User: The target is a DUF4178 domain-containing protein from the Patescibacteria group, possibly just one domain of it.

Target sequence: MKIEDLLHHLKPGSQMNIHNKPFVFAGKAKITLDGGDVRYWLYEEDGGFLAVAPDAEELVLFHLLDEEIDPQGGMILHKGDEHEFSYEDAGVATGVDGGAAAEEGDRYSFSDYESDEGRVVRLITNENTGEIKAYEGTVVVEEDILASA

Starting minibinder: HRRRRRLRRRERREFLIRFIRRVLERMDRSPLPEAARRLRLRRIFHQIRQLLGDDISEEEIEEIREMIRSGGKDDDSYERVLRKLLDLLERR

Predicted complex (target, then binder):
């Protein structure tokens, strides 16, 4: 599926397969970053999300982690792999549709930690509530995303 | 707010320089898949665009976007883009 289809043609309950695993779309959050760029978090029913950055062609599938993650000096040890801090940003949820795990008007900050093999750990803080959620992610390409017939 | 923003900008620039240098140093140890290389390059470039604002021309932006589209295909292309991004940071 193309990024344009992901952003404009999904409805709650829409199904796709990513790396041979089902993804059932539940809701979408539009995050307007402090610099003005927009990010879309396309949530699935099990609490994960597909992170889509239209201008940068970013596409990362995140799964929600049930464990607490506590970075140590810019480093996370996760599943035996070291993940180094690589990127952080912050913004406001300026649009929320359906069953997204975001509250419109709330401020979110996030920090990414990358392994040498390209896996990502993202920590997302809701600055209004103090809630922190951790995700593990893998980079996907549009060809990996297959709409269900 | 202004003083805090300036310190974050300088600190972010220095971080990115060190991050790119570490990536270059470690390229032969744990090679990334092509898609992950492109993501890393796009994320670095996104942060550079945020730092530079109007100090980077549309021509430079388009040139680098084109370089990144093929920058994950092999080690030479990947290194070339990383060094280009480093040059942008070090000239400012």
């Amino acid at each position: 599926m193309k990024i344009e289809d992901l952003l404009h043609h999904l409805k709650p309950g829409s199904q796709m397969n990513i790396h041979n695993k089902p993804f059932v779309f539940a809701g979408k959050a539009k995050i307007t970053l402090d610099g003005g760029d927009v990010r879309y978090w396309l949530y699935e029913e099990d609490g994960g999300f597909l992170a889509v950055a239209p201008d940068a062609e970013e596409l990362v599938l995140f799964h929600l982690l049930d464990e607490e993650i506590d970075p140590q000096g810019g480093m996370i040890l996760h599943k035996g792999d070291e993940h180094e801090f690589s990127y952080e940003d912050a913004g406001v949820a300026t649009g929320v549709d359906g069953g997204a795990a975001a509250e419109e008007g709330d401020r979110y900050s996030f920090s990414d930690y990358e392994s040498d093999e390209g896996r990502v750990v993202r920590l997302i803080t809701n600055e209004n509530t103090g809630e922190i959620k951790a995700y593990e992610g893998t980079v996907v390409v549009e060809e990996d995303i297959l709409a269900s017939a | 707010h202004r003083r805090r923003r300036r310190l974050r900008r300088r600190e972010r620039r220095e971080f990115l320089i060190r991050f790119i240098r570490r990536v270059l140093e470690r390229m032969d140890r744990s090679p990334l898949p092509e898609a992950a290389r492109r993501l890393r390059l796009r994320r670095i470039f996104h942060q550079i665009r945020q730092l530079l604002g109007d100090d980077i021309s549309e021509e430079e932006i388009e040139e680098i976007r084109e370089m990144i589209r093929s920058g994950g295909k092999d080690d030479d292309s990947y290194e070339r883009v990383l060094r280009k991004l480093l040059d942008l940071l070090e000239r400012r």

Reply: Every structure and binding outcome here is computed, not measured in an experiment.

User: What does p.Phe19Tyr + p.His46Arg do? Binder Phe19, in the first helix, rests on target Ser86, while His46, in the second, hydrogen-bonds to target Asp37 and Tyr87.

Reply: The variant is a better predicted binder and becomes the parent. Tyr19 adds a hydrogen bond to target Glu114. Arg46 keeps the bond to Tyr87 and forms salt bridges with target Asp37 and Asp89, despite lying near target Arg39. A positive charge plausibly suits this acidic patch, but the two changes cannot be credited separately.

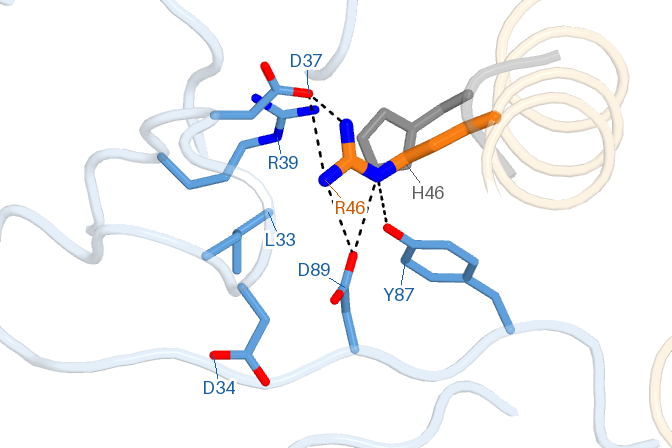
The p.His46Arg site with target Asp37, Arg39, Tyr87 and Asp89, showing the old side chain in gray, the new one in orange and target residues in blue. Each close-up shows one of several predicted models, with close polar atoms joined by dashes; a bond that most other predictions lack is treated as absent in the text.

User: And p.Arg43Lys? In the parent, this second-helix arginine pairs with target Glu58 and Asp112, touches Tyr87 and sits near Arg122.

Reply: The predicted effect is positive, so Lys43 is carried forward. It bridges to target Asp112 and Glu114, still beside Tyr87 and Arg122, and binder Gln50 gains a hydrogen bond to target Asp89. Lysine's compact charged tip may fit better among these acids.

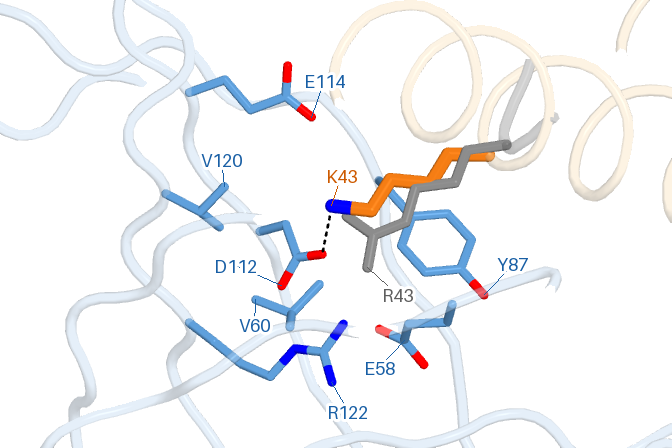
Position 43 in p.Arg43Lys, among target Glu58, Tyr87, Asp112, Glu114 and Arg122.

User: What about p.Gln47Glu + p.Arg65His? Gln47, in the second helix, touches target Tyr87 and hydrogen-bonds to the Ser86 backbone. Arg65, in the third, pairs with target Glu57.

Reply: This is a large predicted loss, and the parent stays. Glu47 still touches Tyr87 but loses the hydrogen bond, and His65 makes no lasting contact. Both changes make the binder less positive against an acidic surface, so either or both could be responsible.

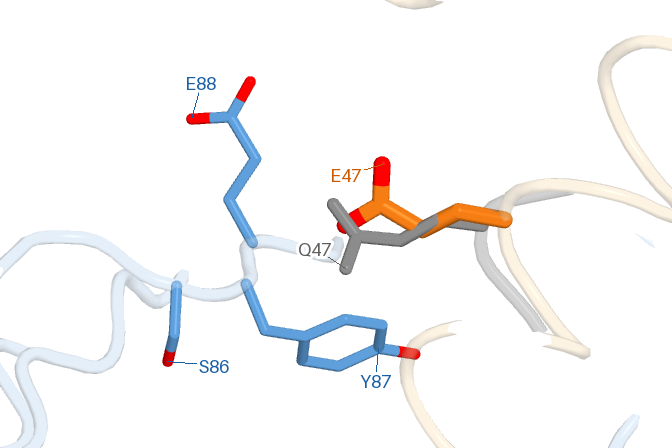
The p.Gln47Glu site beside target Ser86, Tyr87 and Glu88.

User: How does p.Arg4His fare? Arg4 is in the binder's N-terminal loop and has no stable hold on the target.

Reply: It is predicted to be harmless, with no gain, and is not kept. His4 also stays unengaged, which probably explains the indifference.

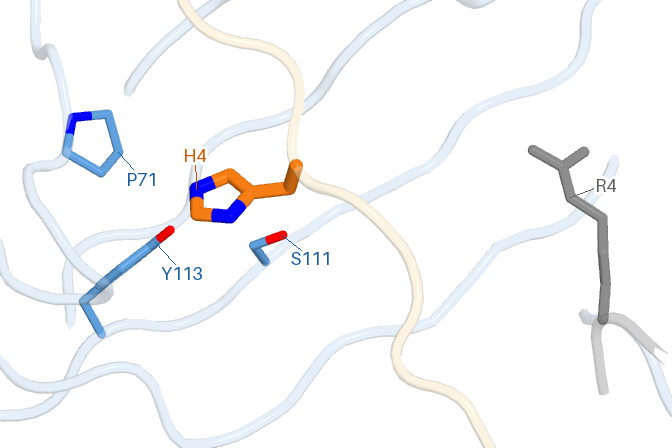
An overlay of the old binder on the new pose for p.Arg4His, with target Pro71, Ser111 and Tyr113.

User: What happens with p.Arg22Gln, where the first-helix arginine forms a salt bridge with target Glu84?

Reply: Predicted binding is essentially unchanged, and Arg22 stays. Gln22 only brushes Glu84, so that bridge seems dispensable in this parent.

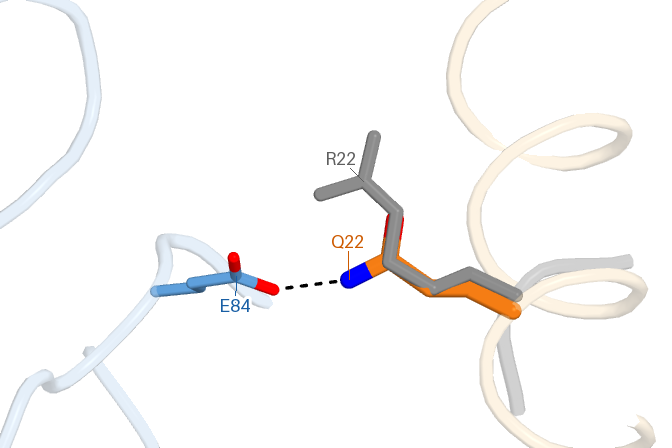
The p.Arg22Gln change opposite target Glu84.

User: And p.Tyr19Phe, restoring the starting residue? In the present parent, Tyr19 just leans on target Ser86.

Reply: This variant is predicted to bind better and becomes the parent. The binder settles differently, with Phe19 lying against target Glu84, Ser86 and Glu114. Binder Arg6 gains a salt bridge to target Glu88, while binder Arg26 loses its bridge to Glu84. Without a hydroxyl to accommodate, the ring may sit more snugly. This also hints that Arg46 drove the first variant's gain, although the background now includes Lys43.

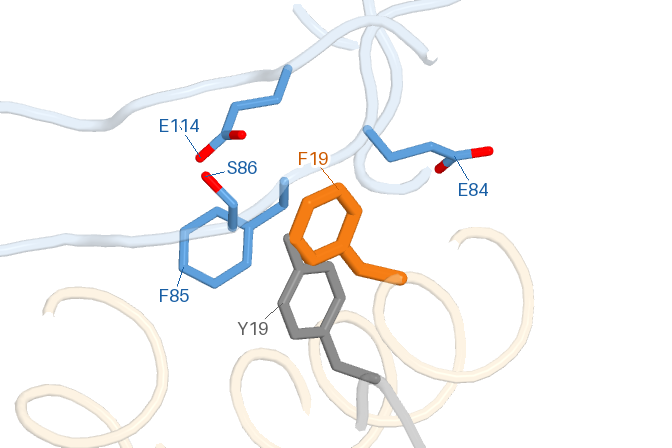
The p.Tyr19Phe site with target Glu84, Phe85, Ser86 and Glu114.

User: What does p.Ala35His do? Ala35, in the second helix, only grazes target Val139 and Val141.

Reply: The predicted effect is neutral, so the parent stands. His35 makes fuller contact with both valines, and binder Arg3 pairs with target Glu127, but the additions appear to count for little.

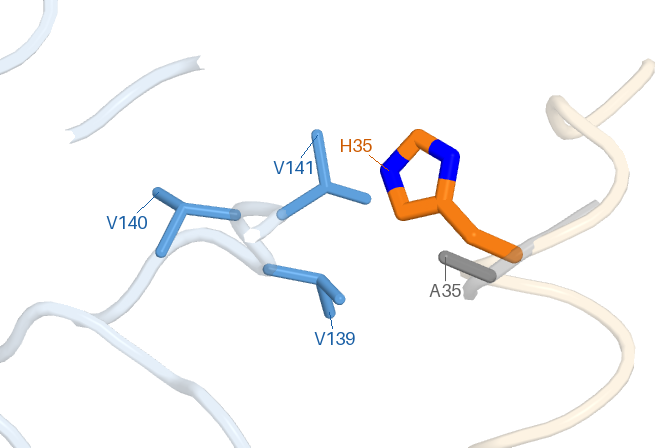
The p.Ala35His change next to target Val139, Val140 and Val141.

User: What about p.Arg4His on this parent, where Arg4 lies against target Ile132?

Reply: Predicted binding holds level, and the change is dropped. His4 touches Ile132 too, suggesting that this contact does not need arginine's charge.

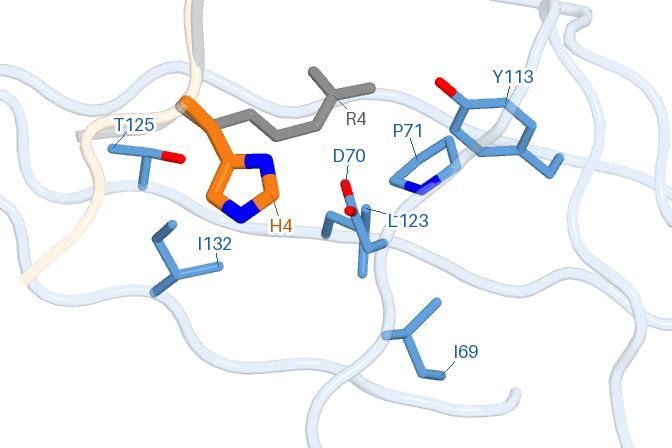
Position 4 in p.Arg4His, near target Pro71, Tyr113, Leu123 and Ile132.

User: And p.Leu39Val? Binder Leu39, in the second helix, contacts target Glu58.

Reply: There is no real predicted difference, and Leu39 remains. Val39 touches target Glu58 and Val139, while binder Arg42 trades target Glu57 for Glu58 and the Ala56 backbone. Either hydrophobic side chain seems adequate.

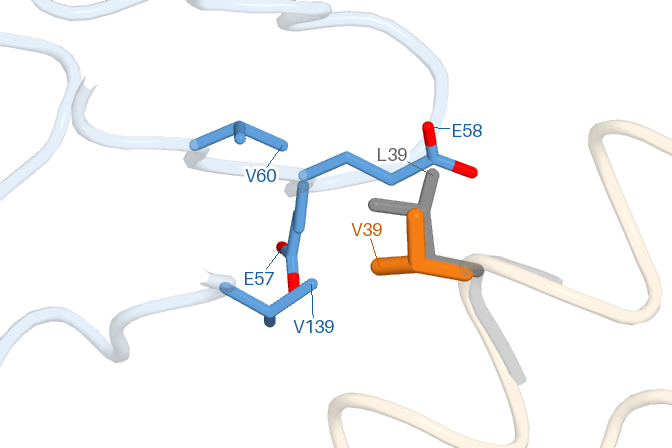
The p.Leu39Val site with target Glu57, Glu58, Val60 and Val139.

User: How about p.Ser30Val? Ser30, in the loop between the first two helices, sits against target Asp116.

Reply: That is a poorer predicted binder, so Ser30 stays. Val30 touches target Glu117 instead. A branched, nonpolar side chain may suit this acidic target loop less well than a small polar one, or it may strain the binder's turn.

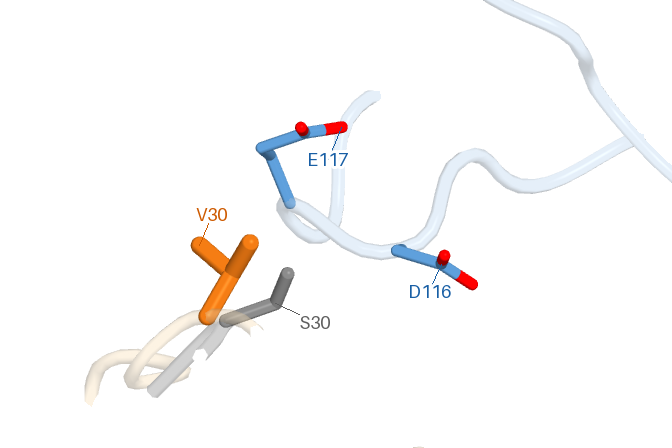
The p.Ser30Val change beside target Asp116 and Glu117.

User: What comes of p.Phe15Leu? This first-helix ring covers target Gly73, Gly74 and Phe85.

Reply: The change is predicted to be harmless but no help, and is not adopted. Leu15 lets go of Gly73 while keeping Gly74 and Phe85, and the backbone of binder Leu7 gains a hydrogen bond to target Glu88. Hydrophobic bulk apparently suffices here without an aromatic ring.

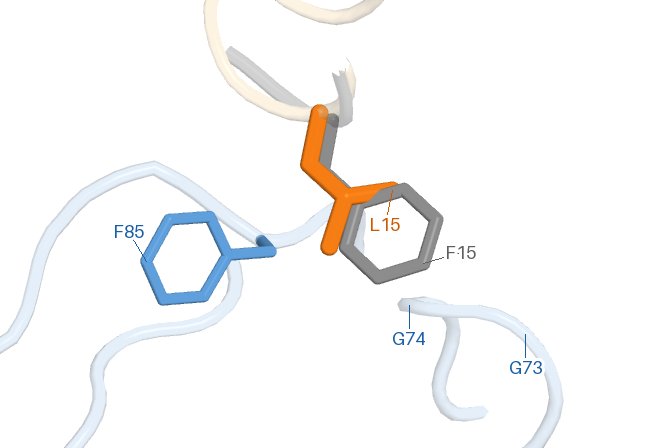
Position 15 in p.Phe15Leu, facing target Gly73, Gly74 and Phe85.

User: And p.Arg5Leu? Arg5, in the N-terminal loop, makes no consistent contact with the target.

Reply: It is predicted to bind about as well as the parent, which stays. Leu5 reaches target Ile132, but a contact from a probably mobile tail may be worth little.

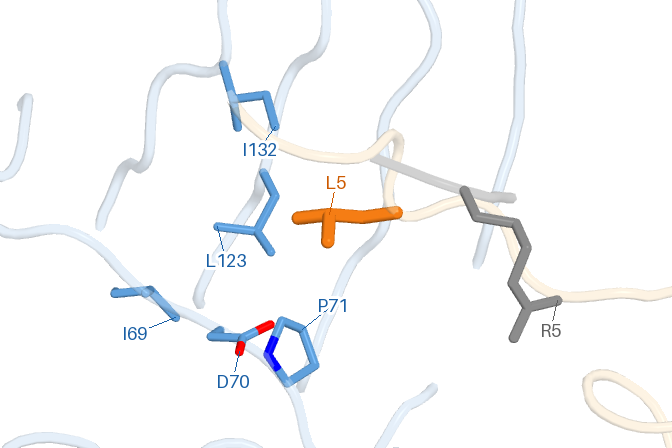
The p.Arg5Leu site near target Ile69, Pro71, Leu123 and Ile132.

User: What does p.Phe19Ala do, given that the ring lies across target Glu84, Ser86 and Glu114?

Reply: It is predicted to be very harmful, and Phe19 is retained. Ala19 no longer engages the target and the binder repositions, with its Arg6 no longer pressed against target Glu88 and its Leu7 leaving target Phe85. The ring probably fills a space that a methyl group cannot, helping to seat the helix and the loop before it.

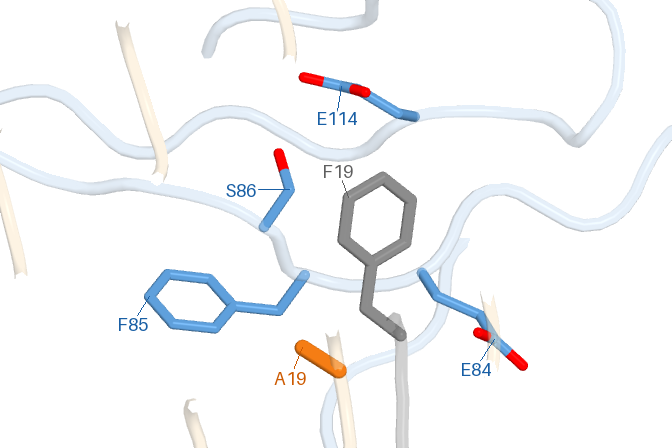
The p.Phe19Ala change with target Glu84, Phe85, Ser86 and Glu114.

User: What about p.Ala35Val, at the alanine that skims target Val139 and Val141?

Reply: The prediction hardly moves, so Ala35 stays. Val35 meets both valines, as histidine does, again suggesting that extra contact at this spot adds little.

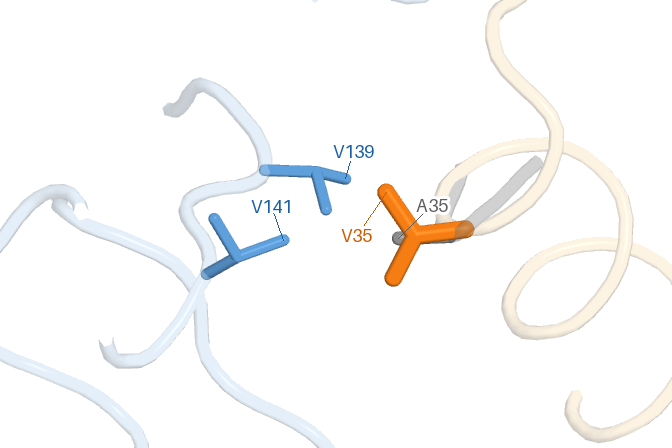
Position 35 in p.Ala35Val, beside target Val139 and Val141.

User: And p.Arg4His + p.Arg21Lys? Arg4 touches target Ile132, while Arg21, in the first helix, does not engage the target.

Reply: Together they bring neither a predicted gain nor a loss, and neither is kept. His4 lies against target Pro71, Leu123 and Ile132, and Lys21 stays free. This fits a tolerant position 4 and a conservative swap outside the interface.

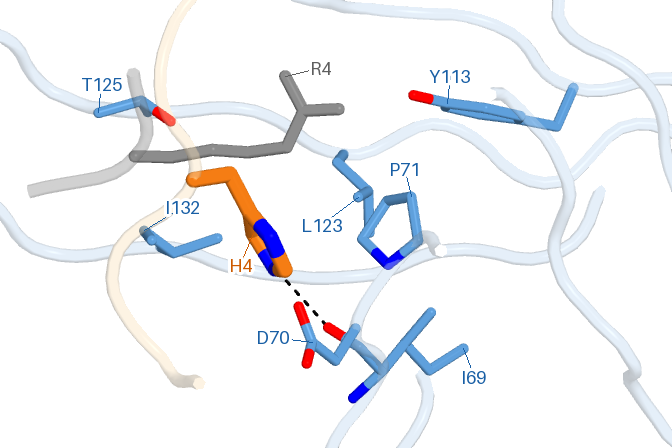
The p.Arg4His site with target Pro71, Tyr113, Leu123 and Ile132.

User: How does p.Leu7Lys fare? Leu7, in the N-terminal loop, nestles against target Phe85.

Reply: The variant is predicted to bind much worse and is set aside. Lys7 finds no stable partner, the binder shifts, and its Arg6 loses the salt bridge to target Glu88. Leucine likely anchors the loop on Phe85, a nonpolar surface poorly suited to a charged side chain.

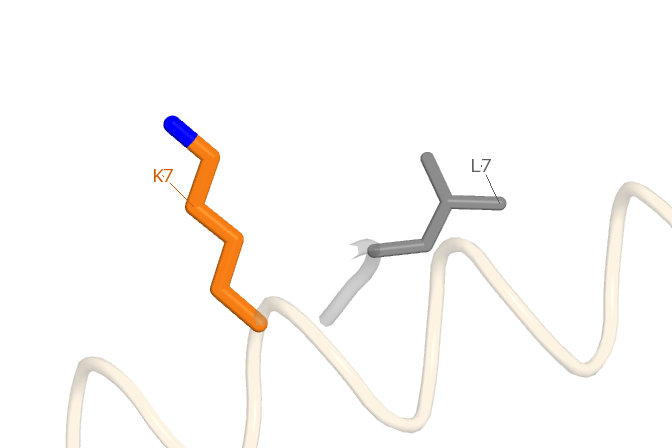
The old binder laid onto the new pose for p.Leu7Lys, with no target residue near enough to be drawn.

User: Which design is best overall?

Reply: It is the parent carrying p.Arg43Lys + p.His46Arg, with Phe19 restored. It is a far better predicted binder than the starting design, and its interface is modelled with confidence.

Final sequence: HRRRRRLRRRERREFLIRFIRRVLERMDRSPLPEAARRLRLRKIFRQIRQLLGDDISEEEIEEIREMIRSGGKDDDSYERVLRKLLDLLERR

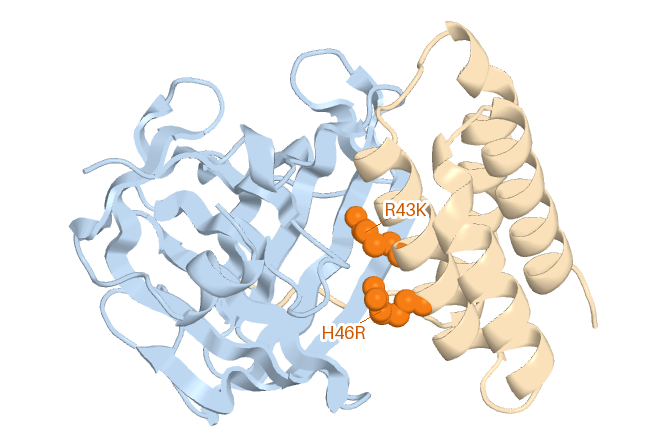
The whole final complex, with the target in pale blue, the binder in pale orange and the side chains that differ from the start as orange spheres.

User: So what does this target want from a binder?

Reply: The predictions favor nonpolar anchors along the target strand from Glu84 to Glu88, with positive charges facing the surrounding acids. Binder position 19 does best with phenylalanine, lying over target Glu84, Ser86 and Glu114. Leu7 and a large hydrophobic residue at 15, either phenylalanine or leucine, cover target Phe85.

On the second helix, lysine is preferred to arginine at 43, pairing with target Asp112 and Glu114. Arg46 beside target Tyr87 is probably helpful, though it is never tested alone and its early salt bridges are absent from the final model. Serine is preferred to valine at 30, next to target Asp116.

The changes to avoid are shrinking Phe19 to alanine, putting lysine at 7, and combining Glu47 with His65. Binder positions 4, 5, 21, 22, 35 and 39 tolerate the substitutions tried, but added contact with target Ile132, Val139 or Val141 brings no predicted gain in itself.